Client: The target is the bacterial type I-E CRISPR-associated protein Cas6/Cse3/CasE.

Target sequence: MTTPLTMLELRLNPQGLIRFAQENSVNRNRDEDLGYATHAWLKALFQERSPKPYRLIHGASLKLLGYSSDSGPALLEQAQAFASPLALGVTRIEDLQHAKPMPNEWRPGRRLGFEVVVCPTSRKEGHEKDLYRHRMERLTEGERAPSRETVYREWLKKQMGDAARLETAHLEKFRFVSHYRREMGQKKLERPQALLKGVLTVADSDTFNRLLARGIGRHRAFGYGMLLLKPA

Starting minibinder sequence: STYLFLIPKNQTEYSLVILEVDDDNNVKSATLWDNDGKIAEADAVYDPDTRTATVTYDGETYEFKLKFISILNF

Consultant: All structures and outcomes here are computed, with each effect judged by how a predicted interface scores and nothing measured in a lab.

Client: What does the binder substitution K67A do in the first round?

Consultant: It ranks worse, so the starting design remains the baseline. K67, on strand 7, only grazes target I18, N27, D31 and E32, and alanine stays near all but I18. Elsewhere, binder S15 loses its hydrogen bond to target Q15, while binder F5 gains contact with target I18. The lost bond may contribute, but the local changes explain little.

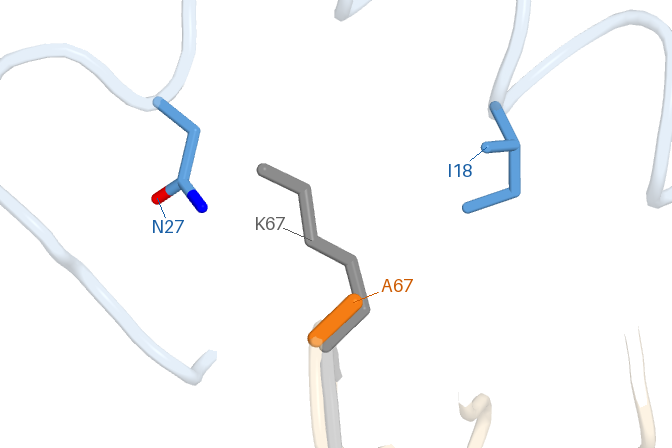
K67A beside target I18 and N27, with the old side chain gray, the new one orange and target residues blue. In every panel, a dashed line is a polar contact in that particular model; the discussion ignores those that don't recur across predictions.

Client: What about L16K with F74H?

Consultant: The modelled interaction gets much weaker, and neither is kept. In the baseline, L16 on strand 2 rests against target P14 and Q15, and the terminal F74 against target I57 and E115. The variant cannot be placed reliably, so its contacts are unknown. Putting a charge where leucine meets a proline ring could be costly, though the pair does not isolate that effect.

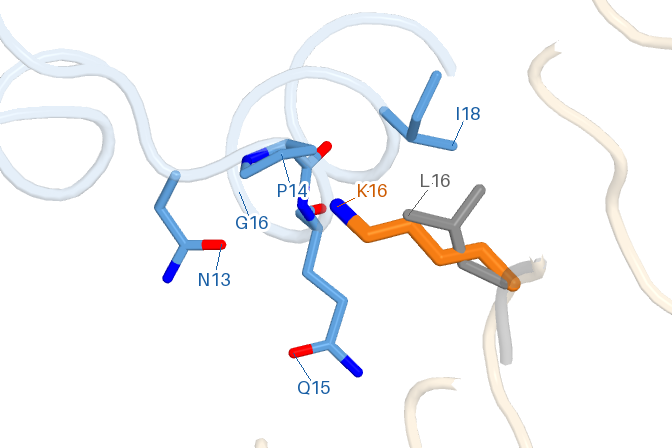
L16K, with the variant overlaid on the baseline pose, near target P14, Q15 and I18.

Client: How do I7L and F68T fare?

Consultant: They rank far worse and are dropped. I7, on strand 1, only skims target I18 and Q22, whereas F68, on strand 7, nestles among target I18, A21, L34 and A37. No dependable binding arrangement emerges for the variant. I suspect that a small, polar threonine cannot cover this hydrophobic patch, but I7L may share the blame.

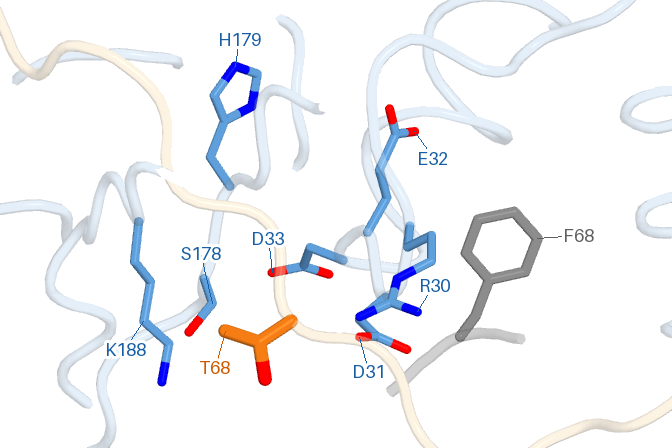
F68T, with the variant superimposed on the baseline pose and target R30, D31, E32 and D33 among the residues drawn.

Client: And L16N together with I69A?

Consultant: That gives a far poorer predicted binder, so the baseline stands. The leucine against target P14 and Q15 becomes polar. Meanwhile I69, on strand 7, which makes a backbone hydrogen bond with target L34, gives up most of the side chain that leans on target R175. The new placement is uncertain, and either loss of nonpolar surface could be responsible.

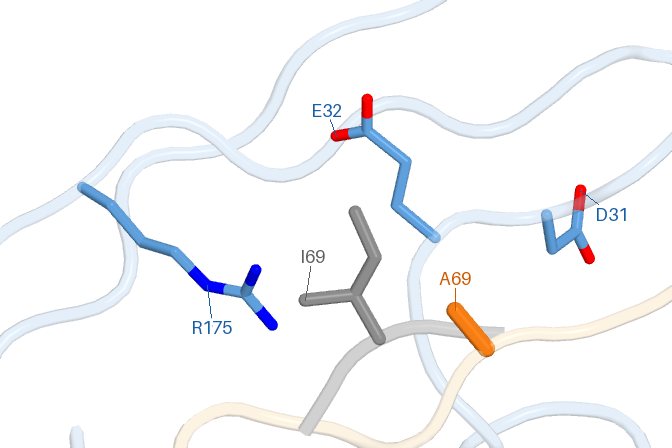
I69A with target D31, E32 and R175.

Client: What happens with F5Q and I71D?

Consultant: The pair is computed to be strongly unfavorable and is set aside. F5, on strand 1, lies against target L34 and H58, and I71, in the C-terminal tail, against target R175 and Q193. Both hydrophobic side chains become polar, which plausibly undermines their packing, but the complex is too uncertain to show new contacts.

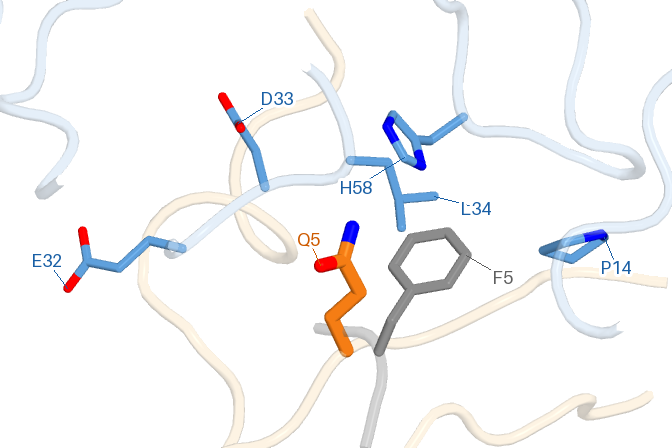
F5Q among target P14, E32, D33, L34 and H58.

Client: Suppose I71D comes with F74R instead.

Consultant: The ranking is essentially unchanged, and so the baseline stays. Binder D71 still touches target R175 and forms a salt bridge with it, while binder R74 loses the phenylalanine's packing against target I57 and E115. Binder L72 gains contact with target A194, and the salt bridge from binder D23 to target K173 disappears. Gains and losses may cancel. Since I71D is tolerated here, F5Q looks the likelier culprit in the previous round.

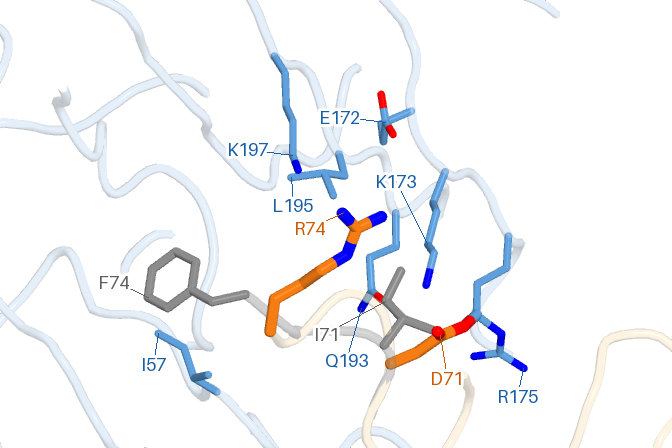
F74R and I71D near target I57, K173, R175, Q193 and L195.

Client: What does F5Y do alone?

Consultant: The modelled interaction gets stronger, and F5Y enters the baseline. Tyrosine preserves the ring's contacts with target L34 and H58, reaches target P14 and I18, and hydrogen-bonds to H58. An aromatic ring with a polar tip seems to suit a hydrophobic patch edged by histidine. Elsewhere, binder T2 gains a hydrogen bond to target R175, and binder I71 and L72 settle against target G223 and R175, respectively.

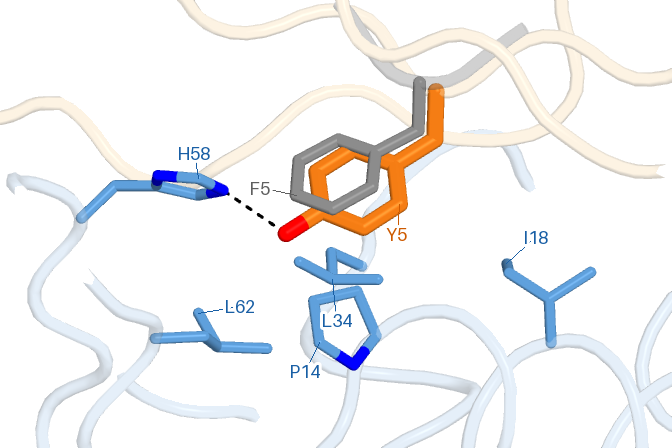
F5Y surrounded by target P14, I18, L34, H58 and L62.

Client: How does D34N compare with that baseline?

Consultant: It comes out about level and is not adopted. Binder D34, on strand 3, hydrogen-bonds through its backbone to target Q15. Asparagine merely brushes Q15, and binder W33 also loses its packing there. These particular contacts appear to be dispensable.

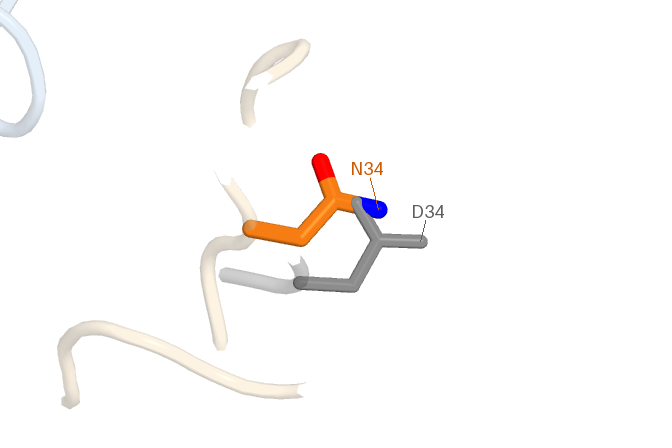
D34N, with no target residue close enough to be drawn.

Client: And D34Y with N35Q?

Consultant: Again the score hardly moves, and neither is carried forward. Binder Y34 retains the backbone bond to target Q15, which needs no particular side chain. In the adjoining loop, binder position 35 goes from slight contact with Q15 to backbone bonds with target Q15 and R19. Binder N73 also gains a backbone bond to target K173, while binder I69 comes away from target R175. Extra hydrogen bonds do not necessarily improve a prediction.

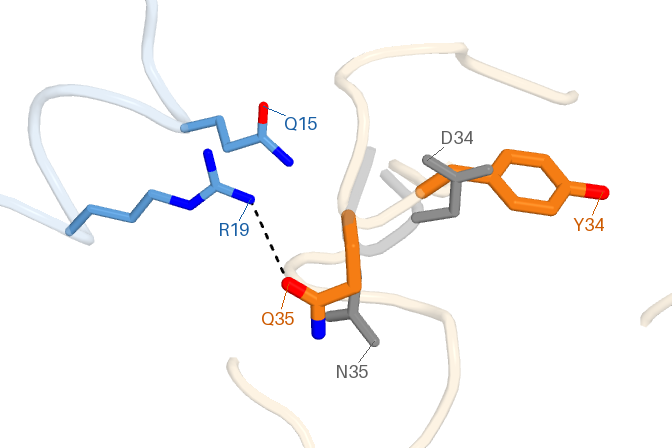
N35Q and D34Y beside target Q15 and R19.

Client: What comes of I7V and L72P?

Consultant: The variant is far inferior by the score and is discarded. Valine, like isoleucine, hardly reaches target I18 and Q22. The larger change is in the tail, where binder L72 spreads across target K173, R175, Q193, A194 and L195. Proline retains only the K173 packing, although it adds a backbone bond to target R55. Its compact, rigid ring probably fits this surface poorly, but I7V cannot be cleared.

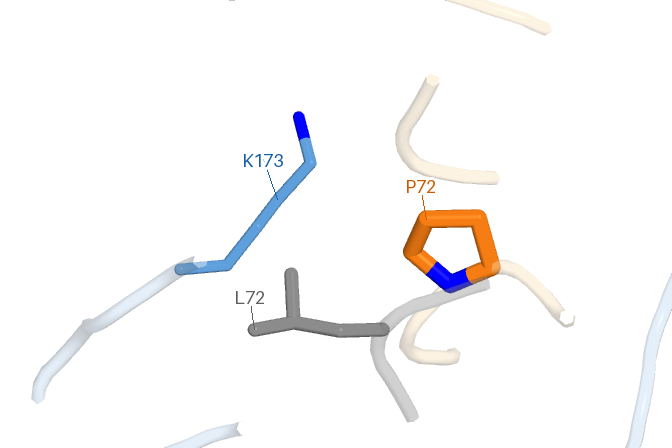
L72P next to target K173, with the old binder overlaid on the new pose.

Client: How about I69Q and F74Q?

Consultant: Together they make a better predicted binder and join F5Y in the baseline. Binder Q69 keeps the backbone bond with target L34, but loses that with target E32 and the packing against E32 and R175. Binder position 74 goes from resting on target L195 to only glancing contacts. Elsewhere, binder Y3 gains target G59, and binder R51 switches its salt bridge from target E32 to D31. Glutamine may suit these charged surroundings, but the contacts do not clearly explain the gain, and neither substitution can claim it alone.

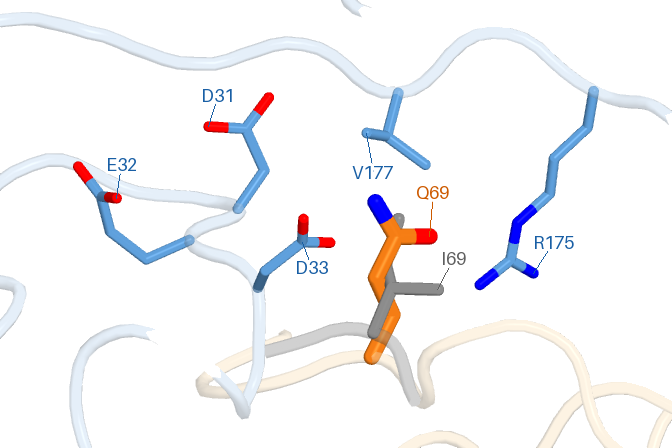
I69Q near target D31, E32, D33, R175 and V177.

Client: What is the effect of Y3R with D36M?

Consultant: Predicted binding gets much weaker, so both are left behind. Y3, on strand 1, lies against target H58 and G59, while the binder's loop residue D36 scarcely meets target Q15. The variant has no trustworthy placement. Trading an aromatic ring for a flexible, charged side chain is the more plausible cause, though it is not isolated.

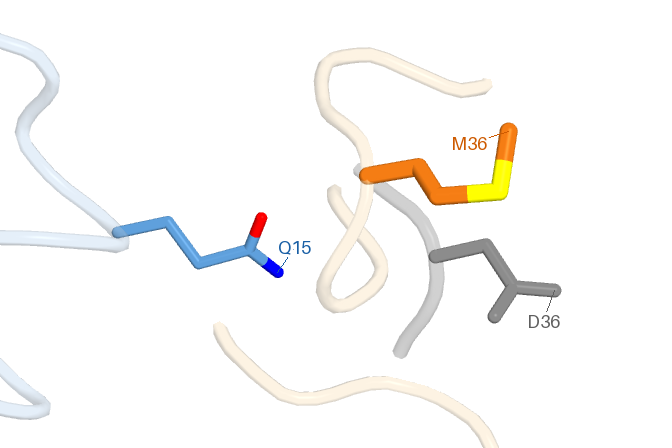
D36M near target Q15, with the variant overlaid on the baseline pose.

Client: And I7K with G37A?

Consultant: They rank far worse, leaving the baseline as it is. Lysine remains on the fringe of target I18 and Q22, and binder position 37, on strand 4, loses its faint contact with target Q15. Binder W33 and D34 also lose their packing and backbone bond to Q15, despite some gains at target E32. The added methyl group might disturb that part of the binder, or lysine might unsettle its fold.

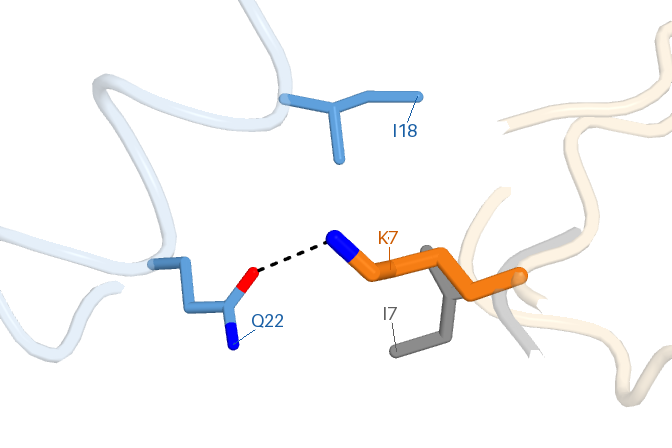
I7K beside target I18 and Q22.

Client: What do I7R and Q74M give?

Consultant: A much poorer predicted binder, which is not retained. Binder R7 gains a hydrogen bond to the backbone of target D31, and M74 exchanges glutamine's loose contacts for a light touch on target H58. However, binder Y3, L16 and K67 lose contacts with target G59, P14 and N27, respectively. Every replacement of I7 so far accompanies a large drop, so it may support the binder's shape, but each comes with a second substitution.

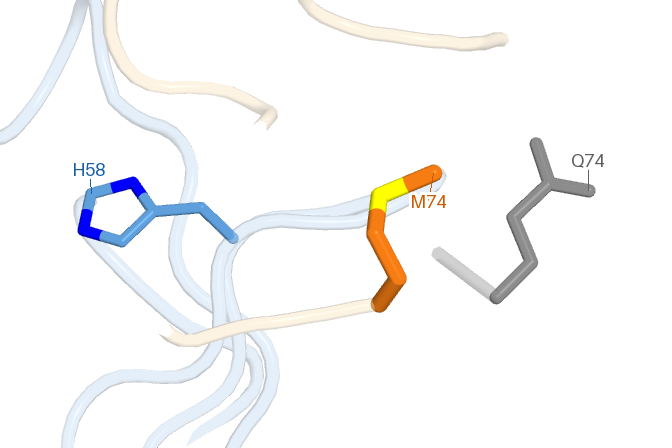
Q74M near target H58, with the old binder superimposed on the new pose.

Client: Where do S15D and L16I land?

Consultant: Roughly even with the baseline, which stays in place. On strand 2, binder D15 preserves the hydrogen bond to target Q15 and adds a salt bridge to target R19. Isoleucine covers target P14, Q15 and I18 as leucine does. Binder K67 loses its bond to target N27, perhaps offsetting the new bridge. Alongside the lysine and asparagine rounds, this suggests that binder position 16 needs a hydrophobic side chain, with some freedom in shape.

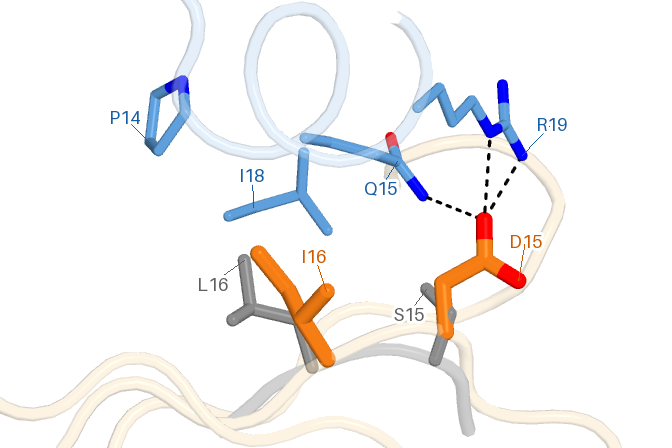
L16I and S15D with target P14, Q15, I18 and R19.

Client: What about W33Y with S70G?

Consultant: The combination is computed to be favorable, and both are kept. On strand 3, tyrosine maintains tryptophan's contact with target Q15 but loses target P14. Binder G70 gives up serine's packing against target H58 while keeping the backbone bond to target R175. Next to it, binder Q69 regains the backbone bond with target E32, and binder I71 gains packing on target D33 and a backbone bond to H58. Glycine's flexibility may let the tail settle more closely, although its contribution cannot be separated from that of W33Y.

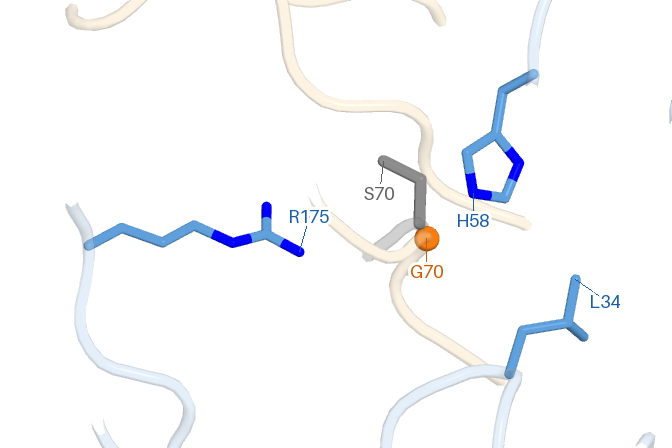
S70G near target L34, H58 and R175.

Client: Which design is best overall?

Consultant: The one carrying F5Y, W33Y, I69Q, S70G and F74Q. It ranks far better than the start, and its interface is predicted with confidence.

Final sequence: STYLYLIPKNQTEYSLVILEVDDDNNVKSATLYDNDGKIAEADAVYDPDTRTATVTYDGETYEFKLKFQGILNQ

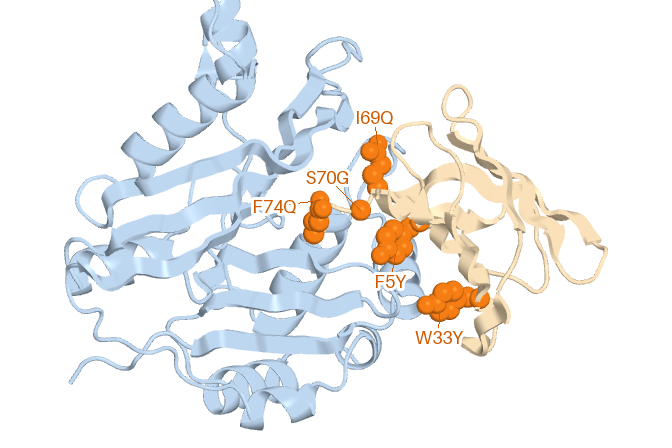
The whole final complex, with the target pale blue, the binder pale orange and side chains that differ from the start as orange spheres.

Client: What does this target want from a binder?

Consultant: The predictions favor aromatic and hydrophobic cover over target P14, I18, A21, L34 and A37. The clearest evidence is for tyrosine at binder position 5, which combines packing with a hydrogen bond to target H58. Paired substitutions suggest keeping the binder's aromatic Y3 and F68, leucine or isoleucine at 16, and L72 against the target strands around K173, R175 and Q193.

They also favor backbone hydrogen bonds from binder positions 69 to 72 to target E32, L34, R175, H58 and Q193. Glutamine at binder 69 and 74, glycine at 70 and tyrosine at 33 all belong to favorable pairs.

The changes to avoid in the binder, all inferred from pairs, are polar nonaromatic residues at 3, 5, 16 or 68, proline at 72, and replacement of I7 or possibly G37. K67A is unfavorable on its own. Variants adding salt bridges to target R19 or R175 bring no net predicted gain, so preserving the packing and backbone fit comes first.